Mutating a nanobody against glycerol-3-phosphate cytidylyltransferase

The target was glycerol-3-phosphate cytidylyltransferase from Myroides phaeus.

Target sequence: MKIGITFVAFSHLNAGYIQMLEEARKQCDYLIVGLNTTPKKQIEAVHNNNLTNRYIQLNGCKYVSEVIPYETEVDVENILRTFKIDVRIIGEEYKLKSFTAKEYCTQNNIEIYYNKRNLKPYLSYKRKHS

Starting nanobody, numbered sequentially along the chain: QVQLQQSGGGLVQAGGSLRLSCAASGRTSSIKAYGWFRQAPGKEREFVGGINLEVDTATYADSVRGRFTISRDDAKATVYLQMNSLKPEDTAVYYCATSSFGATRALLIGPHIWGQGTQVTVSS

In silico complex, binder last:
């Protein structure tokens, strides 16, 4: 079983996000989605859609196998160490950039898949986390 | 560190009900989720249901949805699995597991803390 993970900070699950999750699910047999609990730069989004609603939206998406809330970059590192991840899915804009635990993934044979940008909302996720 | 103590279970006729308990001790404030799993003889351990405490949301396997309900008592650091309308196919050893990451179904992946198991037998 190939286990994949992607990290997101969306406020509302829309068509663009669903298409991104569909591509992520094609890279694995089991897709874990890390959901940022406190996206500091999206105050309006957090104000209008609380964590429980975002969790329920993701958990209802057929491409998502499990949702794990996380708060910090250290949480990202700890999740990657704990769940024996095979592929990390991140936005293609990160191909030439640093992001949390990039070196850990390459050193531990975690494939990095750069997800293409299709019809996603402009503020659908943080570039550092996905 | 966290320890899980399970209780409940036993023998019941088809159509009956049982309530399983999973009591946590130790560093219980770090617990963010619980999962319930079961293993019938000669089969792999499978997900039954789980609860994420951060979002107060339970999820269930299709085979038990509508018949089983997860509840919690935060003061006792305990979660319960209420099993109604039991079928012979529900016969298994039931396990609870806990997570400091808010994982439920994914507790089958990687090292996690498990209870000792509780036998449930449903006679026809």

All structures, and all verdicts on whether a mutation helped, harmed or preserved binding, were computed rather than measured.

The first round made F101S in the starting nanobody, the initial template. In the CDR3 loop, F101 lay against target residues N78, I79, T82 and F83. The mutation made predicted binding little different. Serine only grazed target I68, P69 and F83, while other contacts shifted, suggesting that the ring contributed less than its many neighbours implied. The template kept F101.

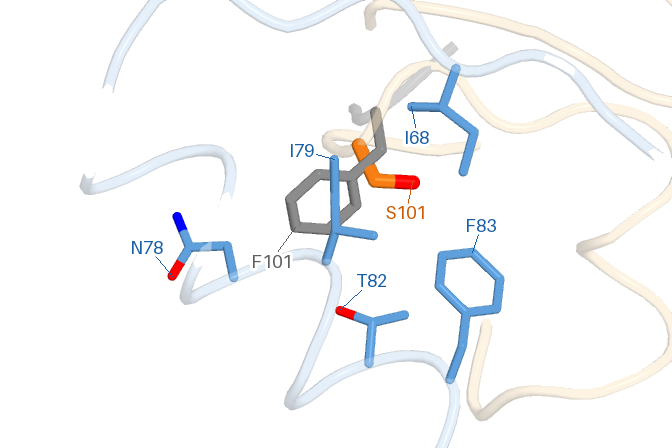
F101S, with the old side chain in gray, the new one in orange, and target I68, N78, I79, T82 and F83 in blue. Dashes in these pictures mark polar contacts in a single prediction; the text counts only contacts that most of the models share.

Round two tried G102L, at a CDR3 glycine that brushed target E66, V67 and P69. This was expected to weaken the complex greatly, and it was dropped. The mutant could not be placed reliably on the target. Glycine has no side chain and permits unusual backbone angles, so leucine may have crowded or strained the loop.

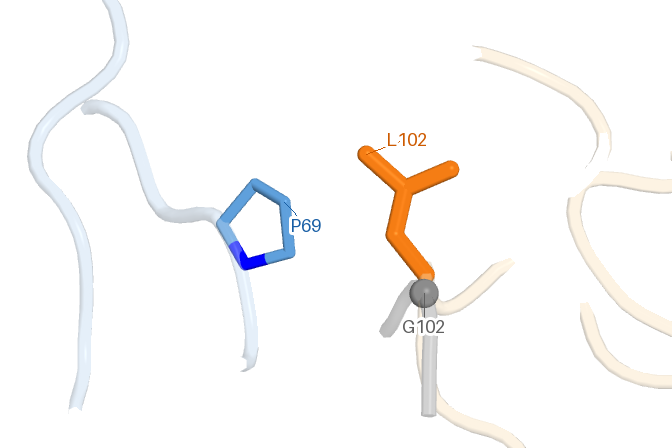
G102L, shown with target P69.

Round three made T57I in the CDR2 loop, where threonine rested on target Y55. Against the template, the computed outcome was positive for binding. Isoleucine kept Y55 and also reached T52 and I56 on the same target helix. Trading a hydroxyl for more hydrocarbon probably suited this largely nonpolar surface. T57I was carried forward.

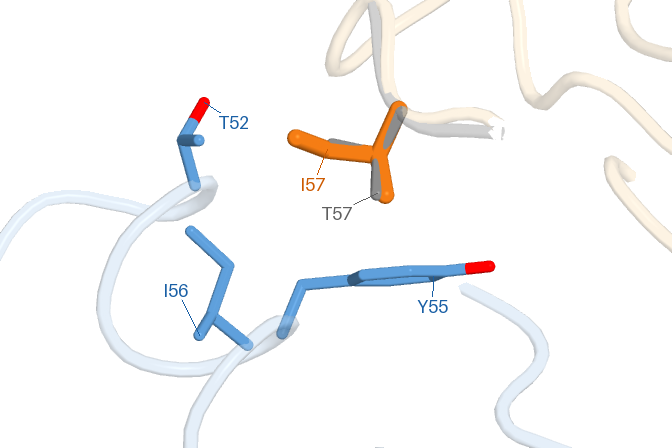
T57I, shown with target T52, Y55 and I56.

Round four introduced I109W in CDR3, where isoleucine contacted target I3, Y30 and F83. The mutation made predicted binding stronger. Tryptophan gave up F83 and spread across target M1, I3, Y30 and K84, while nanobody I57 lost target T52. The broad ring plausibly covered this patch better than a small branched chain could. I109W joined T57I in the template.

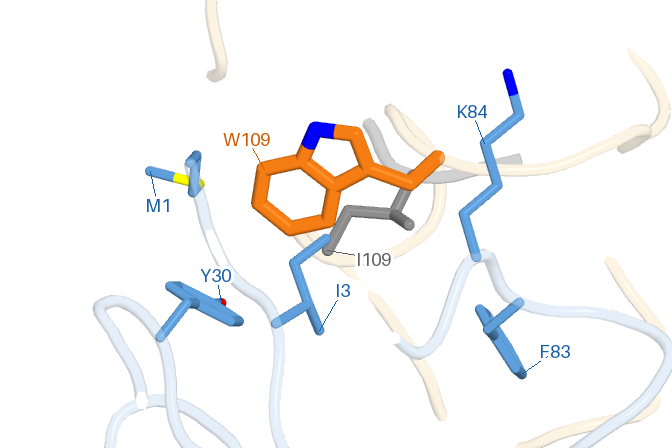
I109W, shown with target M1, I3, Y30, F83 and K84.

Round five tested L107V, shortening a CDR3 leucine that only skimmed target F83. The complex was expected to be essentially unchanged. Valine was just as peripheral, and a new contact between nanobody P111 and target T82 brought no evident benefit. The template kept leucine.

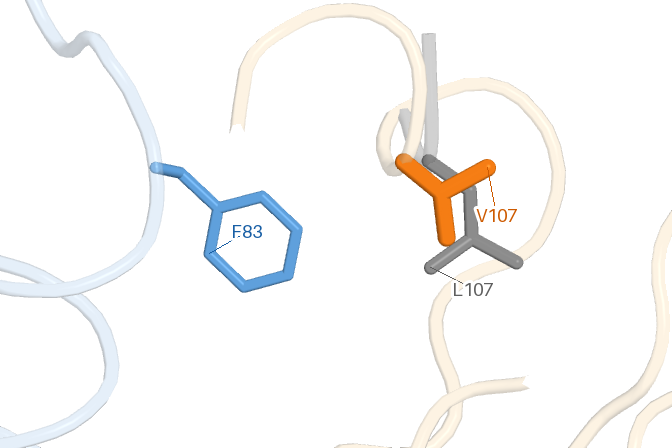
L107V, shown with target F83.

Round six made G110D, at a CDR3 glycine in faint contact with target T82 and K84. The computed result was negative for binding, so glycine stayed. Aspartate leaned on target F83 and formed a hydrogen bond with the K84 backbone. Those gains did not explain the result, but stripping water from a charged group may have cost more than they returned.

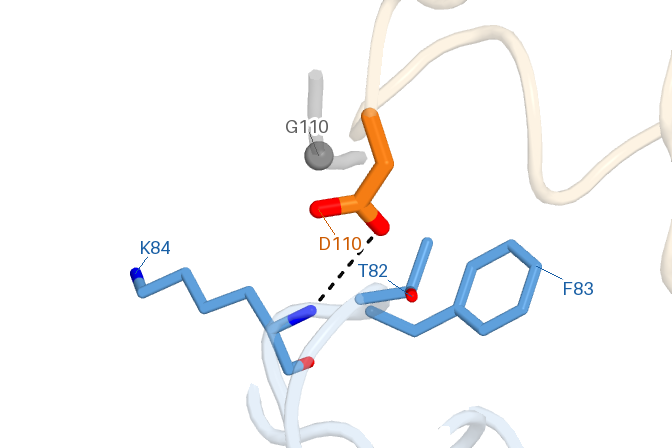
G110D, shown with target T82, F83 and K84.

Round seven tried G102Y. In the current template, this glycine lightly touched target V67, I68 and P69. Tyrosine made predicted binding much weaker and was discarded. It settled against target P69, but nanobody N52 lost target Y55 and nanobody V55 lost target T52. Accommodating the ring may have disturbed the fit of CDR2.

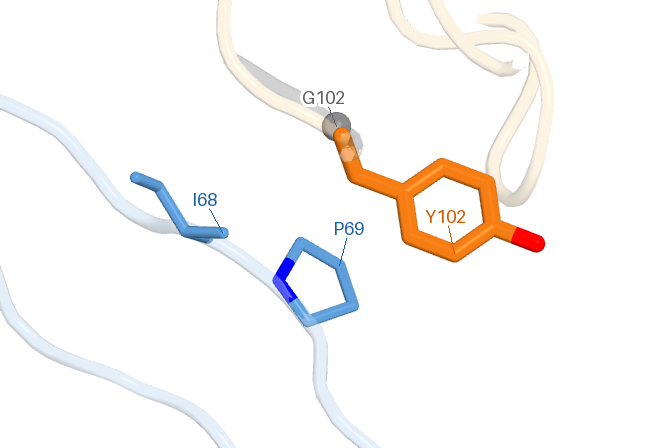
G102Y, shown with target I68 and P69.

Round eight made N52R, replacing a CDR2 asparagine that sat against target Y55. This was expected to weaken the complex, and it was not kept. Arginine reached both Y55 and P69 on the target, but nanobody I57 lost target I56. A long, charged side chain perhaps interfered with the nonpolar packing nearby.

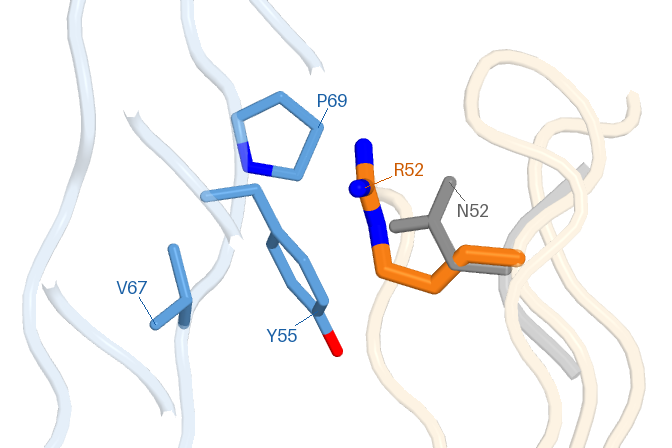
N52R, shown with target Y55, V67 and P69.

Round nine tested S99T, at a CDR3 serine that scarcely reached target F83. The computed outcome was flat for binding, and serine stayed. Threonine remained marginal too. Nanobody N52 lost target Y55, and nanobody T104 lost a hydrogen bond to target E66, suggesting some tolerance at those contacts.

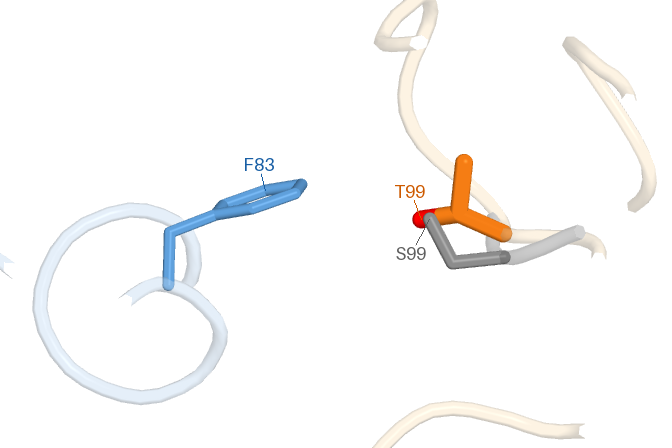
S99T, shown with target F83.

Round ten introduced A106I in CDR3. Alanine touched target F83 and made a backbone hydrogen bond to target E66. The mutation left predicted binding about the same and was not adopted. Isoleucine preserved both interactions and added packing against target I32 and E66. There was apparently room here, but little reward for filling it.

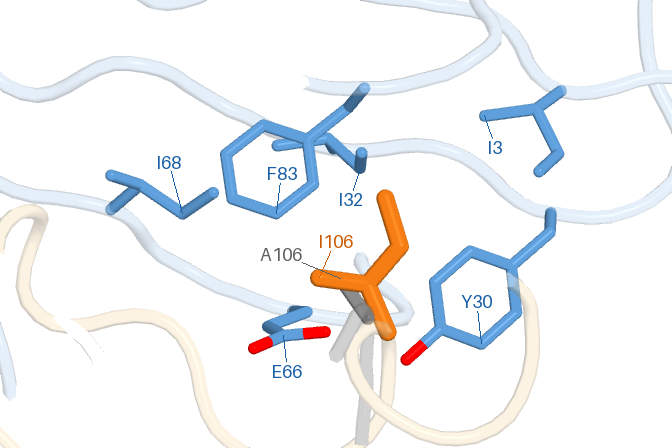
A106I, shown with target I3, Y30, I32, E66, I68 and F83.

Round eleven tried G110Q, at the glycine bordering target T82 and K84. The complex was expected to be about as stable as before, so the template stood. Glutamine lay against target T82 and F83, while nanobody H112 lost F83. Tolerance of this larger, neutral residue suggested that aspartate had suffered from its charge or geometry rather than its bulk.

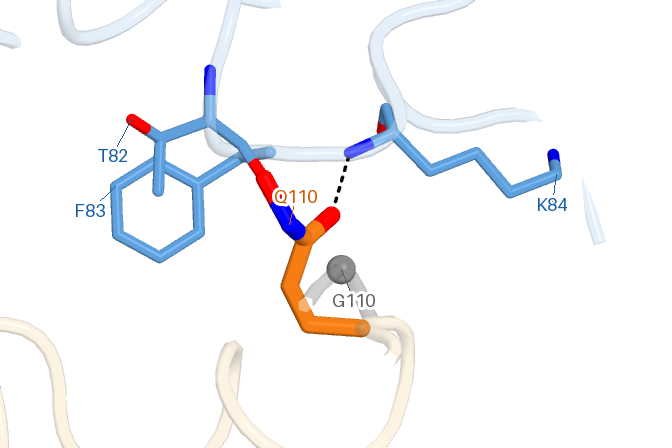
G110Q, shown with target T82, F83 and K84.

Round twelve made L107I, at the leucine on the fringe of target F83. Compared with the template, computed binding was level, and leucine stayed. Like valine, isoleucine hardly met F83, and nanobody P111 again picked up target T82. Branching seemed to matter little at this edge of the interface.

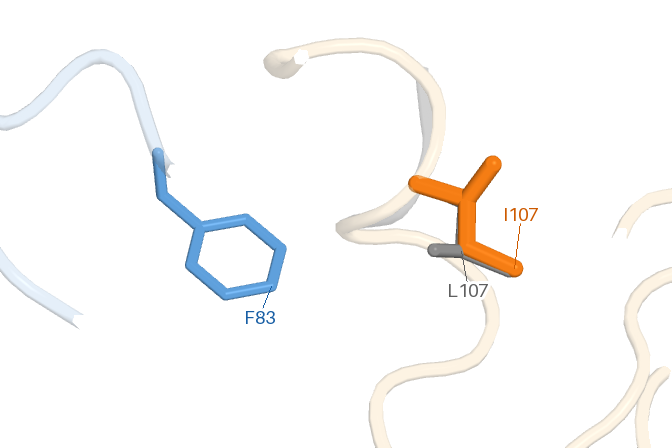
L107I, shown with target F83.

Round thirteen tested V55E in CDR2, where valine nestled against target L51, T52 and Y55. The mutation made predicted binding far weaker and was rejected. No dependable bound arrangement emerged, so glutamate's contacts were unknown. A likely cause was the placement of a negative charge against a mostly nonpolar helix face.

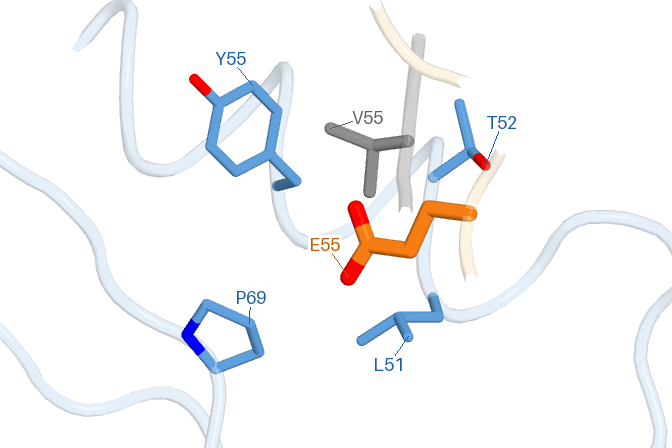
V55E, shown with target L51, T52, Y55 and P69.

Round fourteen made A106V, at the alanine that met target F83 and bonded through its backbone to target E66. This was expected to leave the strength of the complex unchanged. Valine retained those interactions and also pressed against target Y30, I32 and E66. As with isoleucine, extra contact seemed to add little, and the template kept alanine.

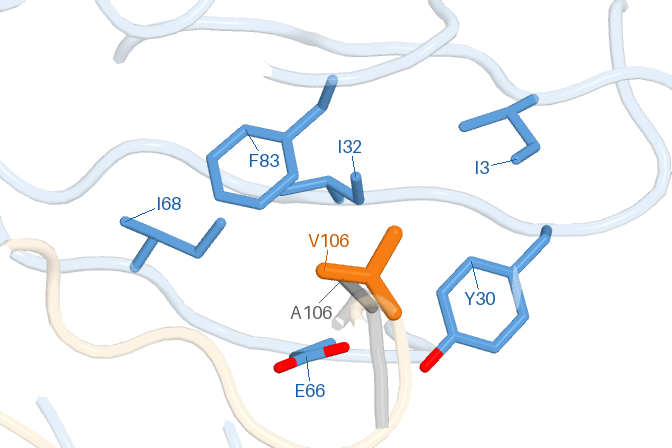
A106V, shown with target I3, Y30, I32, E66, I68 and F83.

Round fifteen tried G102K, at the glycine skirting target V67, I68 and P69. The computed outcome was strongly negative for binding, and glycine was retained. Lysine did contact target P69. However, aliphatic, aromatic and charged replacements had all fared badly, pointing to a need for glycine's small size or backbone freedom.

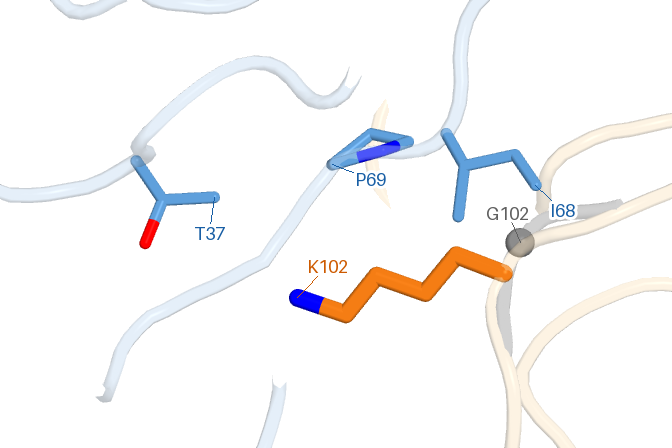
G102K, shown with target T37, I68 and P69.

Round sixteen introduced H112G, removing a CDR3 side chain that rested on target T82 and F83. This made no real difference to predicted binding, and histidine stayed. Glycine had no consistent contact with the target, though nanobody P111 now touched T82. Either histidine contributed little or its neighbour compensated.

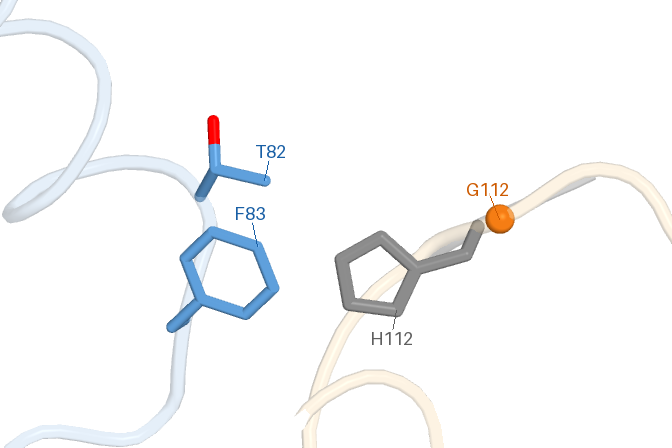
H112G, shown with target T82 and F83.

Round seventeen tested F101W. The template's phenylalanine contacted target D75, N78, I79 and F83. The complex was expected to hold about equally well, so the mutation was not kept. Tryptophan maintained those contacts and added target T82. Since serine had also been tolerated in the starting nanobody, size appeared unimportant here.

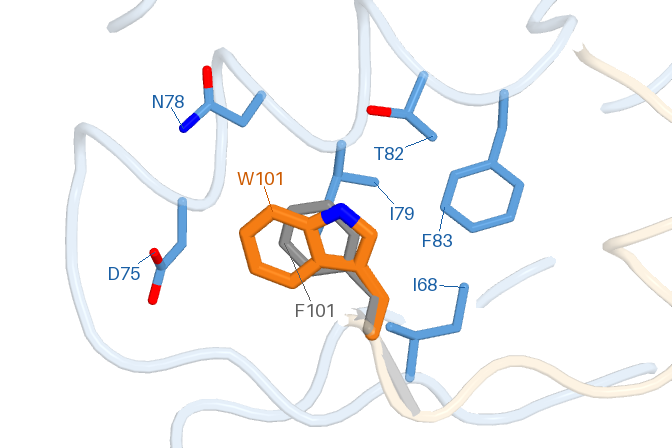
F101W, shown with target I68, D75, N78, I79, T82 and F83.

Round eighteen made R105W in CDR3, where arginine lay against target Y30 and formed a backbone hydrogen bond to target E66. Against the template, the computed outcome was sharply negative for binding, and arginine stayed. Tryptophan kept both interactions, so the contacts offered no explanation. Losing a positive charge near E66, or forcing a rigid ring into the loop, may have been responsible.

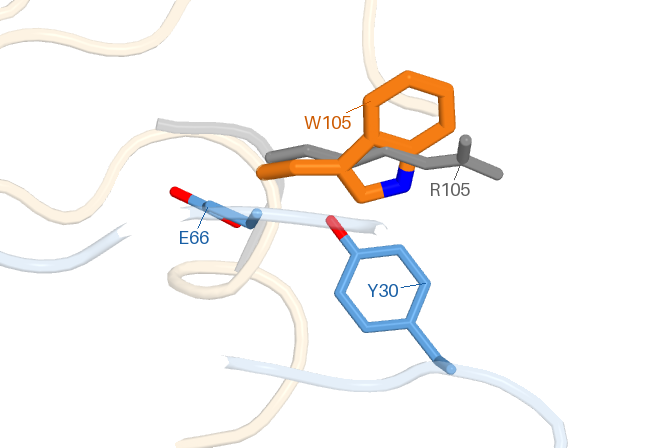
R105W, shown with target Y30 and E66.

The best design overall carried T57I and I109W. It was predicted to bind far better than the starting nanobody, and its interface was modelled with confidence.

Final nanobody: QVQLQQSGGGLVQAGGSLRLSCAASGRTSSIKAYGWFRQAPGKEREFVGGINLEVDIATYADSVRGRFTISRDDAKATVYLQMNSLKPEDTAVYYCATSSFGATRALLWGPHIWGQGTQVTVSS

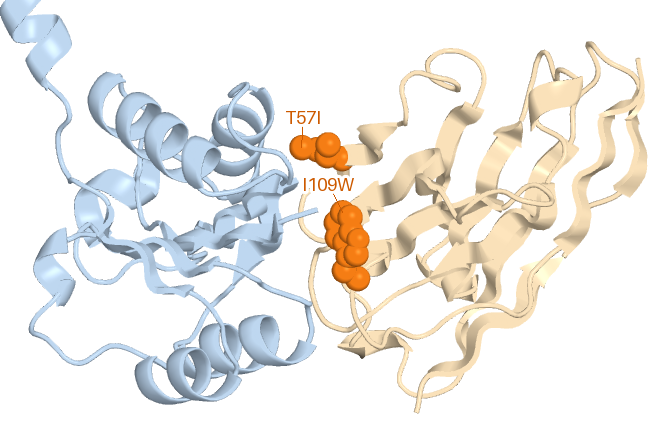
The whole final complex, with the target in pale blue, the nanobody in pale orange, and the side chains changed by T57I and I109W as orange spheres.

The predictions favored a binder that covered two largely nonpolar patches. In CDR2, the hydrophobic V55 and I57 lay along the target helix bearing L51, T52, Y55 and I56, with the small, neutral N52 of the nanobody alongside. In CDR3, the large aromatic W109 covered target M1, I3, Y30 and K84. The backbone of nanobody T104, R105 and A106 hydrogen-bonded to target E66, in a loop that did best with glycine at 102 and preferred arginine to tryptophan at 105.

The changes to avoid in the binder, by these predictions, were bulky residues at 102, glutamate at 55 and tryptophan at 105, and less severely arginine at 52 and aspartate at 110. Positions 99, 101, 106, 107 and 112 tolerated the replacements tried without gaining from them, so extra contacts alone were a poor guide to stronger predicted binding.